Antibody Fv variants against a PadR domain protein

The target was the transcription regulator PadR N-terminal domain-containing protein from Bacteroidota.

Target sequence: MKKYQLGEFEEVVLLTICILNNDAYSIAIKDEIESRLARTVSMGALHTALVRLEDKGYLKSFAGESTEERAGRPKRYFKITSLGKKAMQHAKSTRDELWQAIPQTVWQANLATN

Starting Fv, numbered sequentially along each chain: VH: QVQLQESGPGLVKPSETLSLTCTVSGFSMKTHNFHWVRQAPGKGLEWLGVIAGDGGTQYNTPFTSRLTISVDTSKNQFSLKLSSVTAADTAVYYCARQQLKALKHWGQGTLVTVSS VL: EIVLTQSPDFQSVTPKEKVTITCRASQSIDTKLHWYQQKPDQSPKLLIKHASTLEKGIPSRFSGSGSGTDFTLTINSLEAEDAATYYCQQSYTGLVTFGQGTKLEIK

Computed backbone of the complex, before any changes:
Amino acid sequence: MKKYQLGEFEEVVLLTICILNNDAYSIAIKDEIESRLARTVSMGALHTALVRLEDKGYLKSFAGESTEERAGRPKRYFKITSLGKKAMQHAKSTRDELWQAIPQTVWQANLATN
Amino acid sequence: QVQLQESGPGLVKPSETLSLTCTVSGFSMKTHNFHWVRQAPGKGLEWLGVIAGDGGTQYNTPFTSRLTISVDTSKNQFSLKLSSVTAADTAVYYCARQQLKALKHWGQGTLVTVSS
Amino acid sequence: EIVLTQSPDFQSVTPKEKVTITCRASQSIDTKLHWYQQKPDQSPKLLIKHASTLEKGIPSRFSGSGSGTDFTLTINSLEAEDAATYYCQQSYTGLVTFGQGTKLEIK
Repeated sequence: MKKYQLGEFEEVVLLTICILNNDAYSIAIKDEIESRLARTVSMGALHTALVRLEDKGYLKSFAGESTEERAGRPKRYFKITSLGKKAMQHAKSTRDELWQAIPQTVWQANLATN
Repeated sequence: QVQLQESGPGLVKPSETLSLTCTVSGFSMKTHNFHWVRQAPGKGLEWLGVIAGDGGTQYNTPFTSRLTISVDTSKNQFSLKLSSVTAADTAVYYCARQQLKALKHWGQGTLVTVSS
Repeated sequence: EIVLTQSPDFQSVTPKEKVTITCRASQSIDTKLHWYQQKPDQSPKLLIKHASTLEKGIPSRFSGSGSGTDFTLTINSLEAEDAATYYCQQSYTGLVTFGQGTKLEIK
């Protein structure tokens, strides 16, 4: 049984929404990812991920205040749901288990391979 | 336009609880984060903590045992309670609203003196 | 805890001079640094957000720069009304910290 479906970029987006915490609208999310991860993000890729995450029930959106919009259109903000938190925590736990299973010999620095 | 105003007693006795309220107007609180910051006379700014409109909090480490921040969105208010105060807690207390991770909107500040 | 150290603590300056105030973070905070001006008996006022973005309504003589650990606030032609204490603040983590402040006085 697949408990949670969360792609790598979707996980990055969820984490970023949590970091922004009530300041998470599309441009802010893009800028935060690019700033923290040195990773280029197109608005199209971000929009696709946000739609998919909301369809999965991991996010919900709400309209912001219209007086904060330059053109008078309110920004759409995103907030993680309880289900989204569980999905993100599961992804972390799964990855941590795989990391812990790596034999120490893989990480031994100074192996002379020359 | 966003306005914040601190209110509460200006004088608190040592060992008692300092209690302040910040009234917010111009915006709904549910989708924003609200901070308390204080400034002892002649000193710099000291961050106390933050509350999200849904009630989630985070406190500065030295204050985790004495500080409670709460929100009542139906009254457009959030509050601070600092227990077991001493003279070291004498300060101007500011409330502020976060916007884009910065503290854009500030109250006027209220002086609280801890004295016998 | 992310410690922000400002330099100098105090500076006496002549009008129309260029003023530079620095803020150093104890770890990289990317561009998550903001600058505030506080005049005597007033609340702090946001000047610069995200290291270099001038807040609406702030005079263009103010500018900010830097990333990582080293940040600078610059006042290109100081005016008498700029006498104040200036603070940096980081938003990289959920535990907010301020620098200790830099007081500017006019000669």

All structures and effects on binding described here were predicted by computer, and none was measured in a laboratory.

Step 1. VH Phe27Lys replaced a CDR-H1 ring that rested against target Glu65. Predicted binding was about the same, and the starting design was retained. The lysine also lay against Glu65 but formed no salt bridge, which suggested that this contact did not require an aromatic side chain.

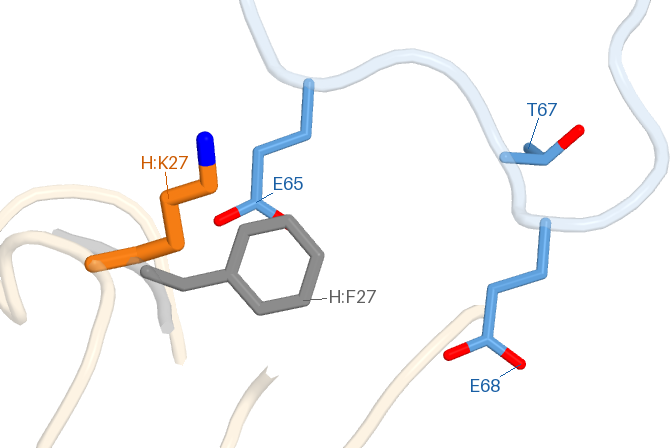
VH Phe27Lys is shown with the old side chain in gray, the new one in orange, and target Glu65, Thr67 and Glu68 in blue. Dashes in these pictures mark polar contacts in a single prediction; the description keeps to bonds found in a majority of the models.

Step 2. VH His32Tyr changed a CDR-H1 residue that only grazed target Asn22, Glu65 and Glu68. The variant was a poorer predicted binder than the starting design and was set aside. It could not be placed reliably on the target. The larger ring may have fitted badly, although the histidine's faint contacts offered little explanation.

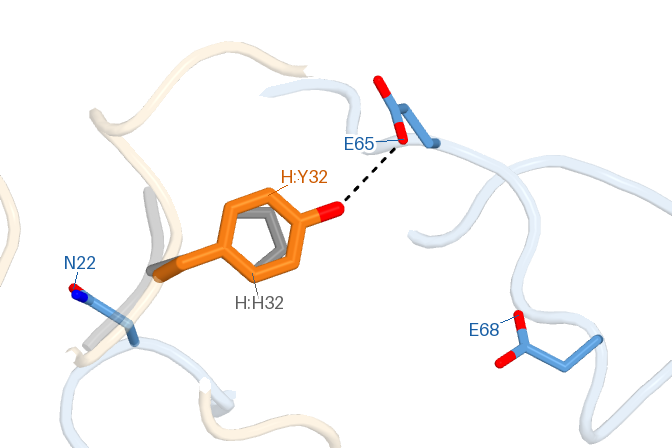
VH His32Tyr is shown with target Asn22, Glu65 and Glu68.

Step 3. VH Phe27Arg again replaced the ring lying against target Glu65. Predicted binding was essentially unchanged, so phenylalanine stayed. The arginine kept the packing, formed a salt bridge with Glu65, and hydrogen-bonded to the backbone and side chain of target Thr67. However, VH Arg97 lost its own salt bridge to Glu65, and VH Asn33 lost its bond to the backbone of target Asn21. The new contacts probably just made up for the old.

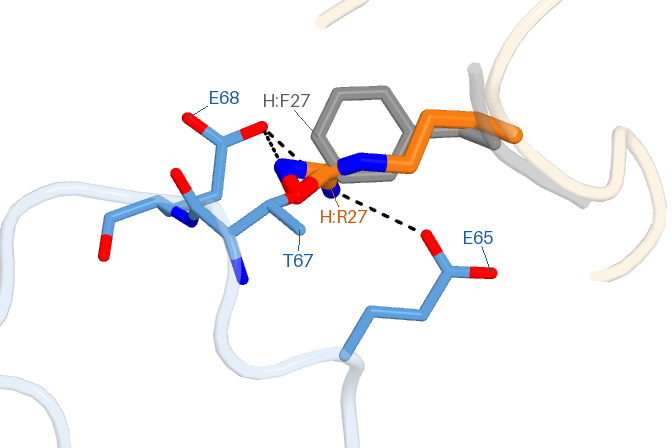
VH Phe27Arg appears beside target Glu65, Thr67 and Glu68.

Step 4. VH Leu100Asp altered a CDR-H3 residue that leaned on target Tyr25 and hydrogen-bonded through its backbone to target Asp23. The result was a predicted gain, and this variant became the best design so far. The aspartate kept the backbone bond and added a hydrogen bond to Tyr25. Elsewhere, VL Asp30 settled against target Ser35, while VH Asn33 lost its bond to the backbone of target Asn21. The new contacts may have outweighed both that loss and the cost of a negative charge near Asp23.

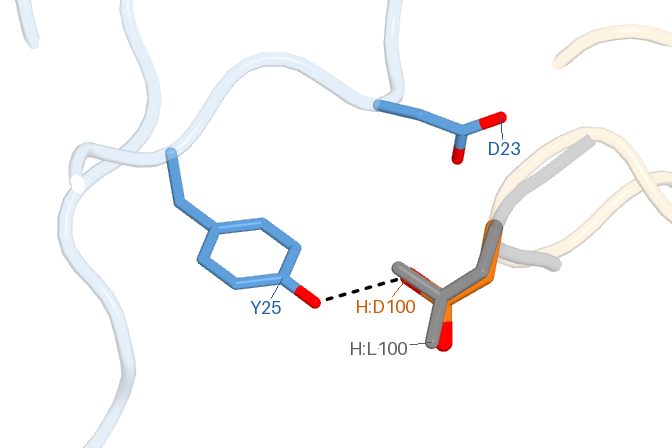
VH Leu100Asp is shown with target Asp23 and Tyr25.

Step 5. VH Lys101Leu replaced a CDR-H3 lysine that hydrogen-bonded to the backbone of target Ile19, lay against target Leu20, and bonded through its own backbone to target Asp23. The variant was expected to be a much weaker binder than the best design so far and was dropped. No dependable model of the complex emerged. Leucine retains hydrocarbon surface but lacks lysine's reach and amino group, so the bond to Ile19 may have been important.

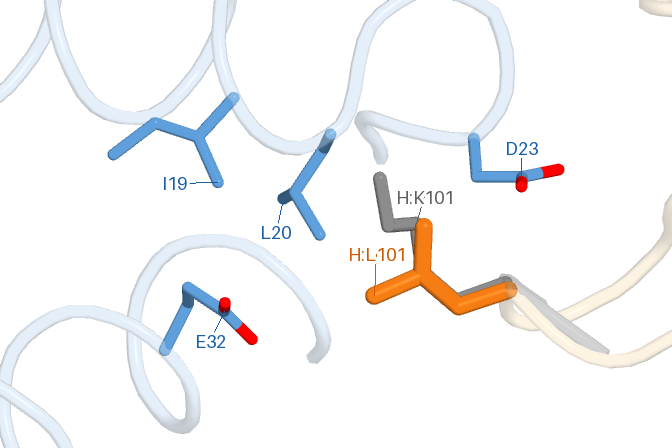
VH Lys101Leu is overlaid on the earlier design's pose, with target Ile19, Leu20, Asp23 and Glu32.

Step 6. VH His32Lys changed a histidine whose backbone, in the best design so far, hydrogen-bonded to target Asn22. A large predicted loss followed, and histidine was kept. The variant's position on the target was uncertain. Lysine could in principle make the same backbone bond, so the histidine side chain may have served to hold CDR-H1 in shape.

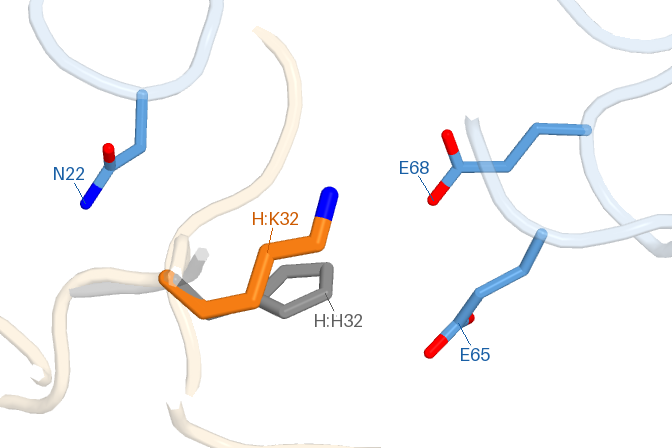
VH His32Lys is superimposed on the earlier design's pose, with target Asn22, Glu65 and Glu68.

Step 7. VH Asp100Pro replaced the aspartate that hydrogen-bonded to target Tyr25 and, through its backbone, to target Asp23. This was a far poorer predicted binder and was not carried forward. No reliable bound arrangement was found. Proline has neither a backbone amide hydrogen nor a polar side chain, and it restricts loop geometry, so it may have disrupted both bonds.

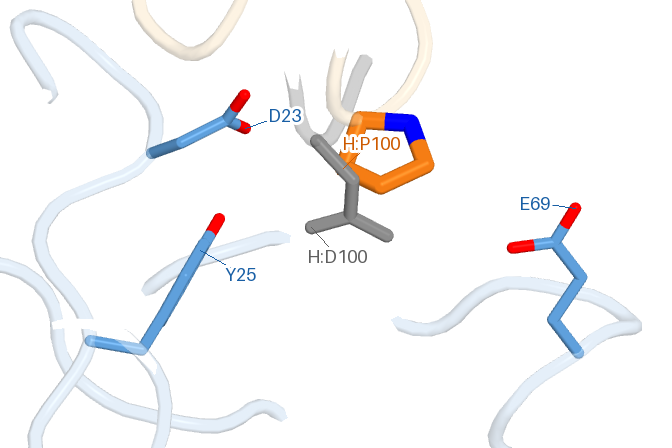
VH Asp100Pro appears with target Asp23, Tyr25 and Glu69.

Step 8. VH His32Leu + VH Lys101Asn changed both the histidine whose backbone bonded to target Asn22 and the lysine that engaged target Ile19, Leu20 and Asp23. The pair brought a large predicted loss and was discarded. The complex could not be modelled with confidence. Asparagine was probably too short to reach Ile19 as lysine had, but other mutations at each position had already fared badly alone, so neither could be assigned the blame.

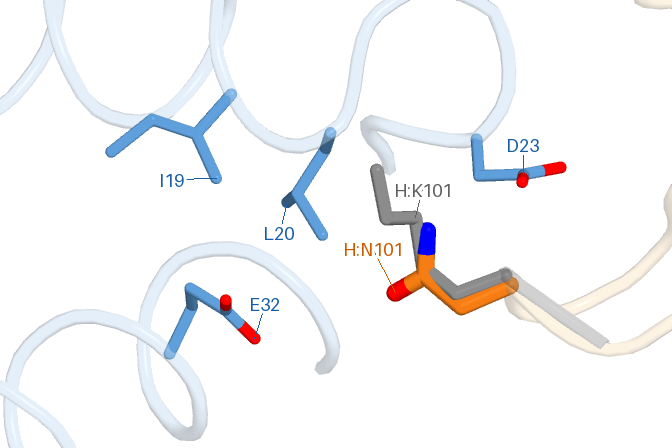
VH Lys101Asn is overlaid on the earlier design's pose, with target Ile19, Leu20, Asp23 and Glu32.

Step 9. VH Asp100Asn put a neutral amide in place of the carboxylate that bonded to target Tyr25 and sat near target Asp23. The variant was expected to be a much weaker binder, so aspartate remained. It had no trustworthy placement on the target, and the earlier contacts did not explain why. Asparagine can also form hydrogen bonds and should have eased the repulsion. Nor was charge a strict requirement, since the original leucine had supported a bound model.

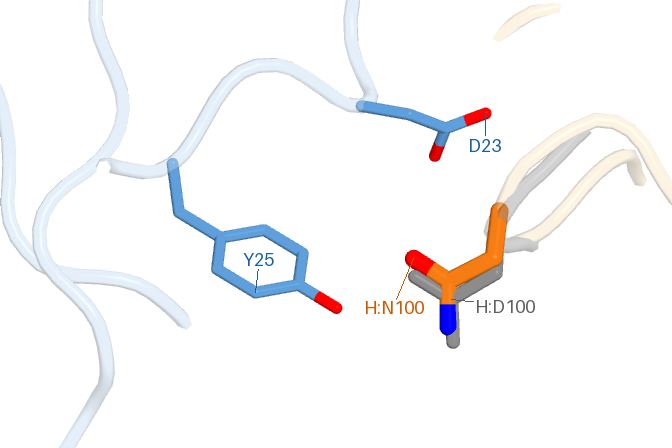
VH Asp100Asn is laid onto the earlier design's pose, with target Asp23 and Tyr25.

Step 10. VL Tyr92His altered a CDR-L3 residue that packed against target Arg36 and hydrogen-bonded to it through the backbone. The predicted loss was large, and the mutation was rejected. How the variant would sit on the target was unresolved. Arginine often lies favorably against a broad aromatic face, and the smaller, more polar histidine ring may have offered a poorer surface.

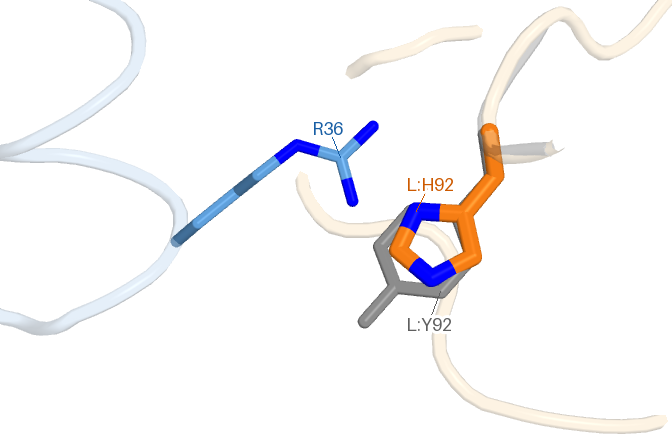
VL Tyr92His is superimposed on the earlier design's pose, with target Arg36.

Step 11. VH Ala52Asp replaced a small CDR-H2 residue that scarcely reached target Asn21 and Asn22. The variant was expected to be a stronger binder and became the best design so far, now carrying VH Asp52 and VH Asp100. The new aspartate hydrogen-bonded to Asn21, and VH Asn33 regained its bond to that residue's backbone, although the backbone of VH His32 let go of Asn22. A longer, polar side chain probably bridged a gap that alanine had left open.

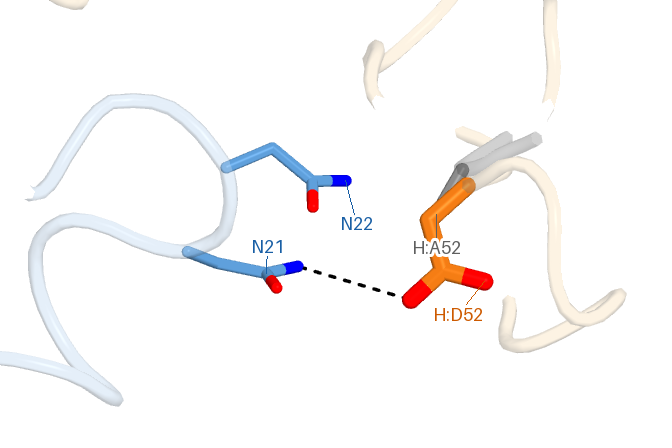
VH Ala52Asp is shown with target Asn21 and Asn22.

Step 12. VH Lys104Ala shortened a CDR-H3 residue that had no lasting contact with the target. It made no appreciable difference to predicted binding and was not adopted. The alanine likewise made no steady contact, suggesting that neither length nor positive charge mattered much here.

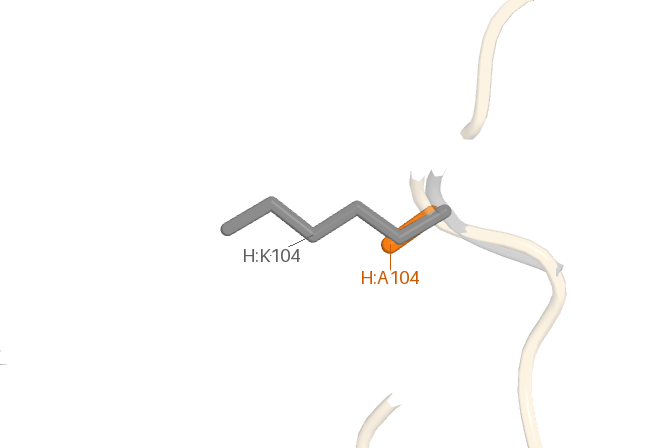
VH Lys104Ala is shown with no target residue close enough to draw.

Step 13. VL Tyr92Asp replaced the aromatic residue that met target Arg36 through packing and a backbone hydrogen bond. It gave a far poorer predicted binder, leaving the best design so far unchanged. No convincing complex was obtained. Although aspartate can pair with arginine, an opposite charge apparently could not substitute for the ring's packing surface.

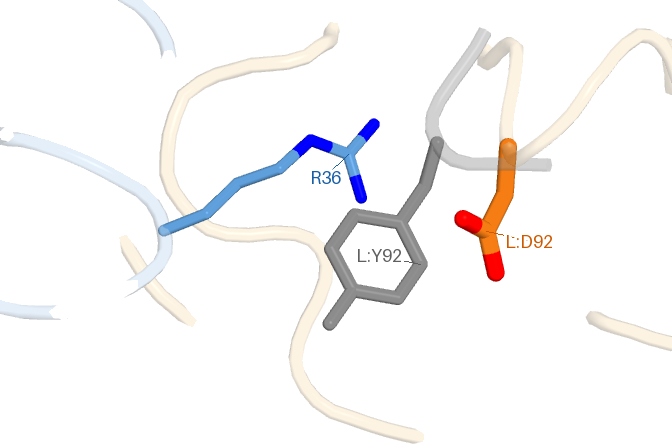
VL Tyr92Asp is overlaid on the earlier design's pose, with target Arg36.

Step 14. VL Leu95Pro changed a CDR-L3 residue that made no consistent contact with the target. The outcome was a predicted loss, and leucine was retained. Proline made no consistent contact either, so the contacts did not account for the result. An indirect effect on loop shape or on the pairing of VH with VL was possible.

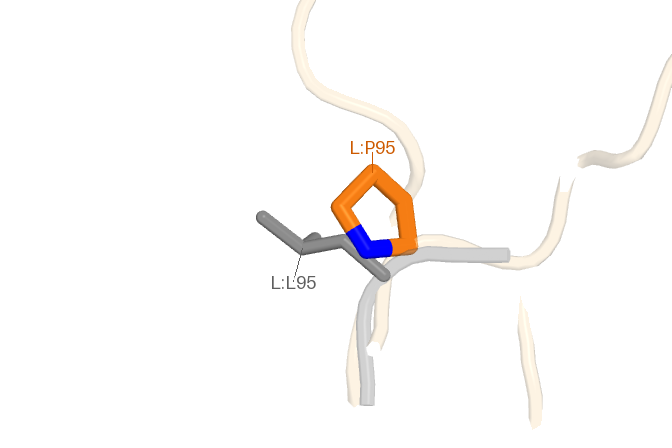
VL Leu95Pro appears with no target residue near enough to include.

Step 15. VH Gln98Arg replaced a CDR-H3 glutamine that hydrogen-bonded to target Asp23. The variant was expected to be a weaker binder and was set aside. The arginine formed a salt bridge with Asp23 and bonded to the backbones of target Leu20 and Asn21, while the backbone of VH His32 regained its bond to target Asn22. However, VH Asn33 and VH Asp52 both lost their bonds to Asn21. The long side chain may have displaced interactions worth more than those it added.

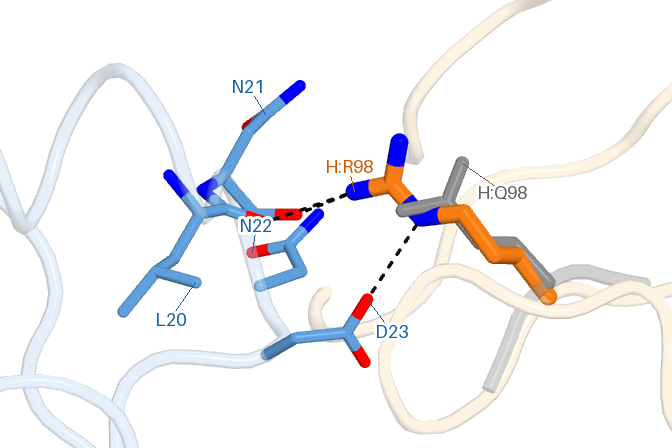
VH Gln98Arg is shown with target Leu20, Asn21, Asn22 and Asp23.

Step 16. VH Asn33Gly removed a CDR-H1 side chain that hydrogen-bonded to target Asn22 and the backbone of target Asn21. A large predicted loss resulted, so asparagine stayed. Glycine only brushed Asn22, and VH Asp52 traded its bond to Asn21 for a salt bridge with target Lys79. VH Phe27 gained packing against target Glu65, and VH His32 bonded to target Glu68. These additions apparently could not replace the hydrogen bonds around the two target asparagines.

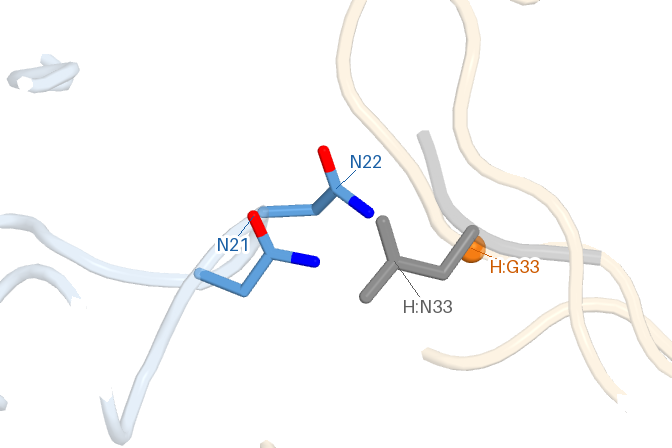
VH Asn33Gly appears beside target Asn21 and Asn22.

Step 17. VL Asp30Thr + VL Tyr92Phe changed a CDR-L1 aspartate that touched and hydrogen-bonded to target Ser35, along with the tyrosine lying against target Arg36. The pair produced a better predicted binder, and both mutations were kept. Threonine made only glancing contact with Ser35 and Arg36, while phenylalanine preserved the packing and backbone bond to Arg36. The tyrosine hydroxyl therefore seemed dispensable. No new interaction clearly explained the gain, and neither mutation was tried alone, so neither could take the credit.

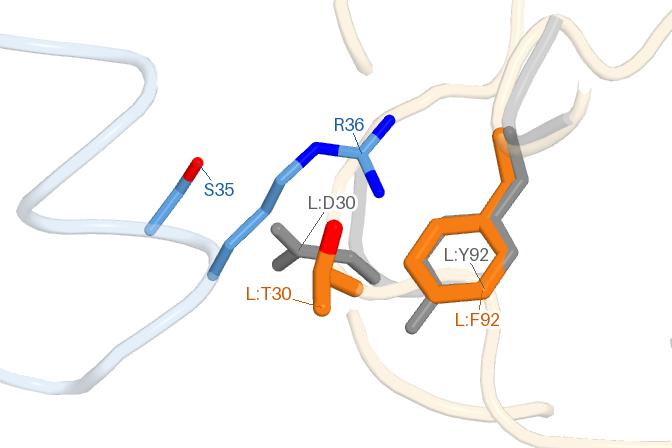
VL Asp30Thr + VL Tyr92Phe is shown with target Ser35 and Arg36.

The best design overall carried VH Ala52Asp + VH Leu100Asp + VL Asp30Thr + VL Tyr92Phe. It was expected to be a much stronger binder than the starting Fv, and its interface was predicted with confidence.

Final sequence: VH: QVQLQESGPGLVKPSETLSLTCTVSGFSMKTHNFHWVRQAPGKGLEWLGVIDGDGGTQYNTPFTSRLTISVDTSKNQFSLKLSSVTAADTAVYYCARQQDKALKHWGQGTLVTVSS VL: EIVLTQSPDFQSVTPKEKVTITCRASQSITTKLHWYQQKPDQSPKLLIKHASTLEKGIPSRFSGSGSGTDFTLTINSLEAEDAATYYCQQSFTGLVTFGQGTKLEIK

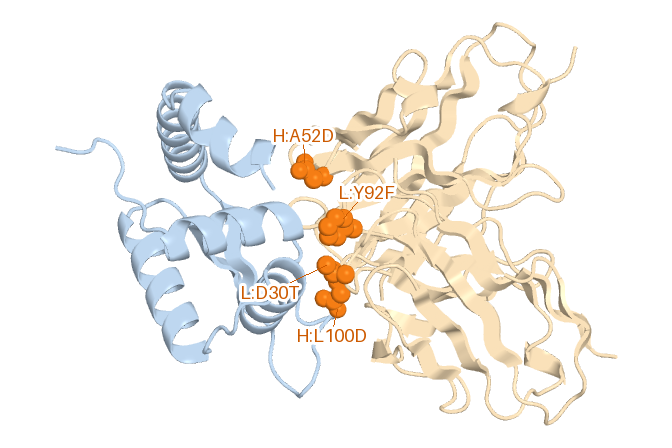
The whole final complex is shown with the target in pale blue, the binder in pale orange, and side chains that differ from the start as orange spheres.

Taken together, the predictions favored a binder that met the target's stretch from Ile19 to Tyr25 with well-placed hydrogen bonds. VH Asn33 supplied an amide for target Asn21 and Asn22, and VH Asp52 added a short acceptor for Asn21. In CDR-H3, the side chain of VH Gln98 and the backbones of VH Asp100 and VH Lys101 held target Asp23. Aspartate, bonded to target Tyr25, was the preferred residue among those tried at VH position 100. VH position 101 favored lysine, a long donor able to lie against target Leu20 and reach the backbone of target Ile19.

Around this center, the favored design placed a six-membered aromatic ring at VL position 92 against target Arg36, accompanied by threonine at VL position 30. VL Lys32 paired with target Glu32 and bonded to target Ser35, VH Asp54 paired with target Lys79, and VH Thr31 rested on target Phe62, although these binder positions were never varied. VH positions 27 and 104 tolerated the substitutions tried without a predicted benefit.

The predictions argued against replacing VH His32 or VH Lys101, stripping the side chain from VH Asn33, putting asparagine or proline at VH position 100, or using histidine or aspartate at VL position 92. They also disfavored proline at VL position 95, despite its lack of steady target contact, and arginine at VH position 98, where a new salt bridge came at the expense of existing hydrogen bonds to target Asn21.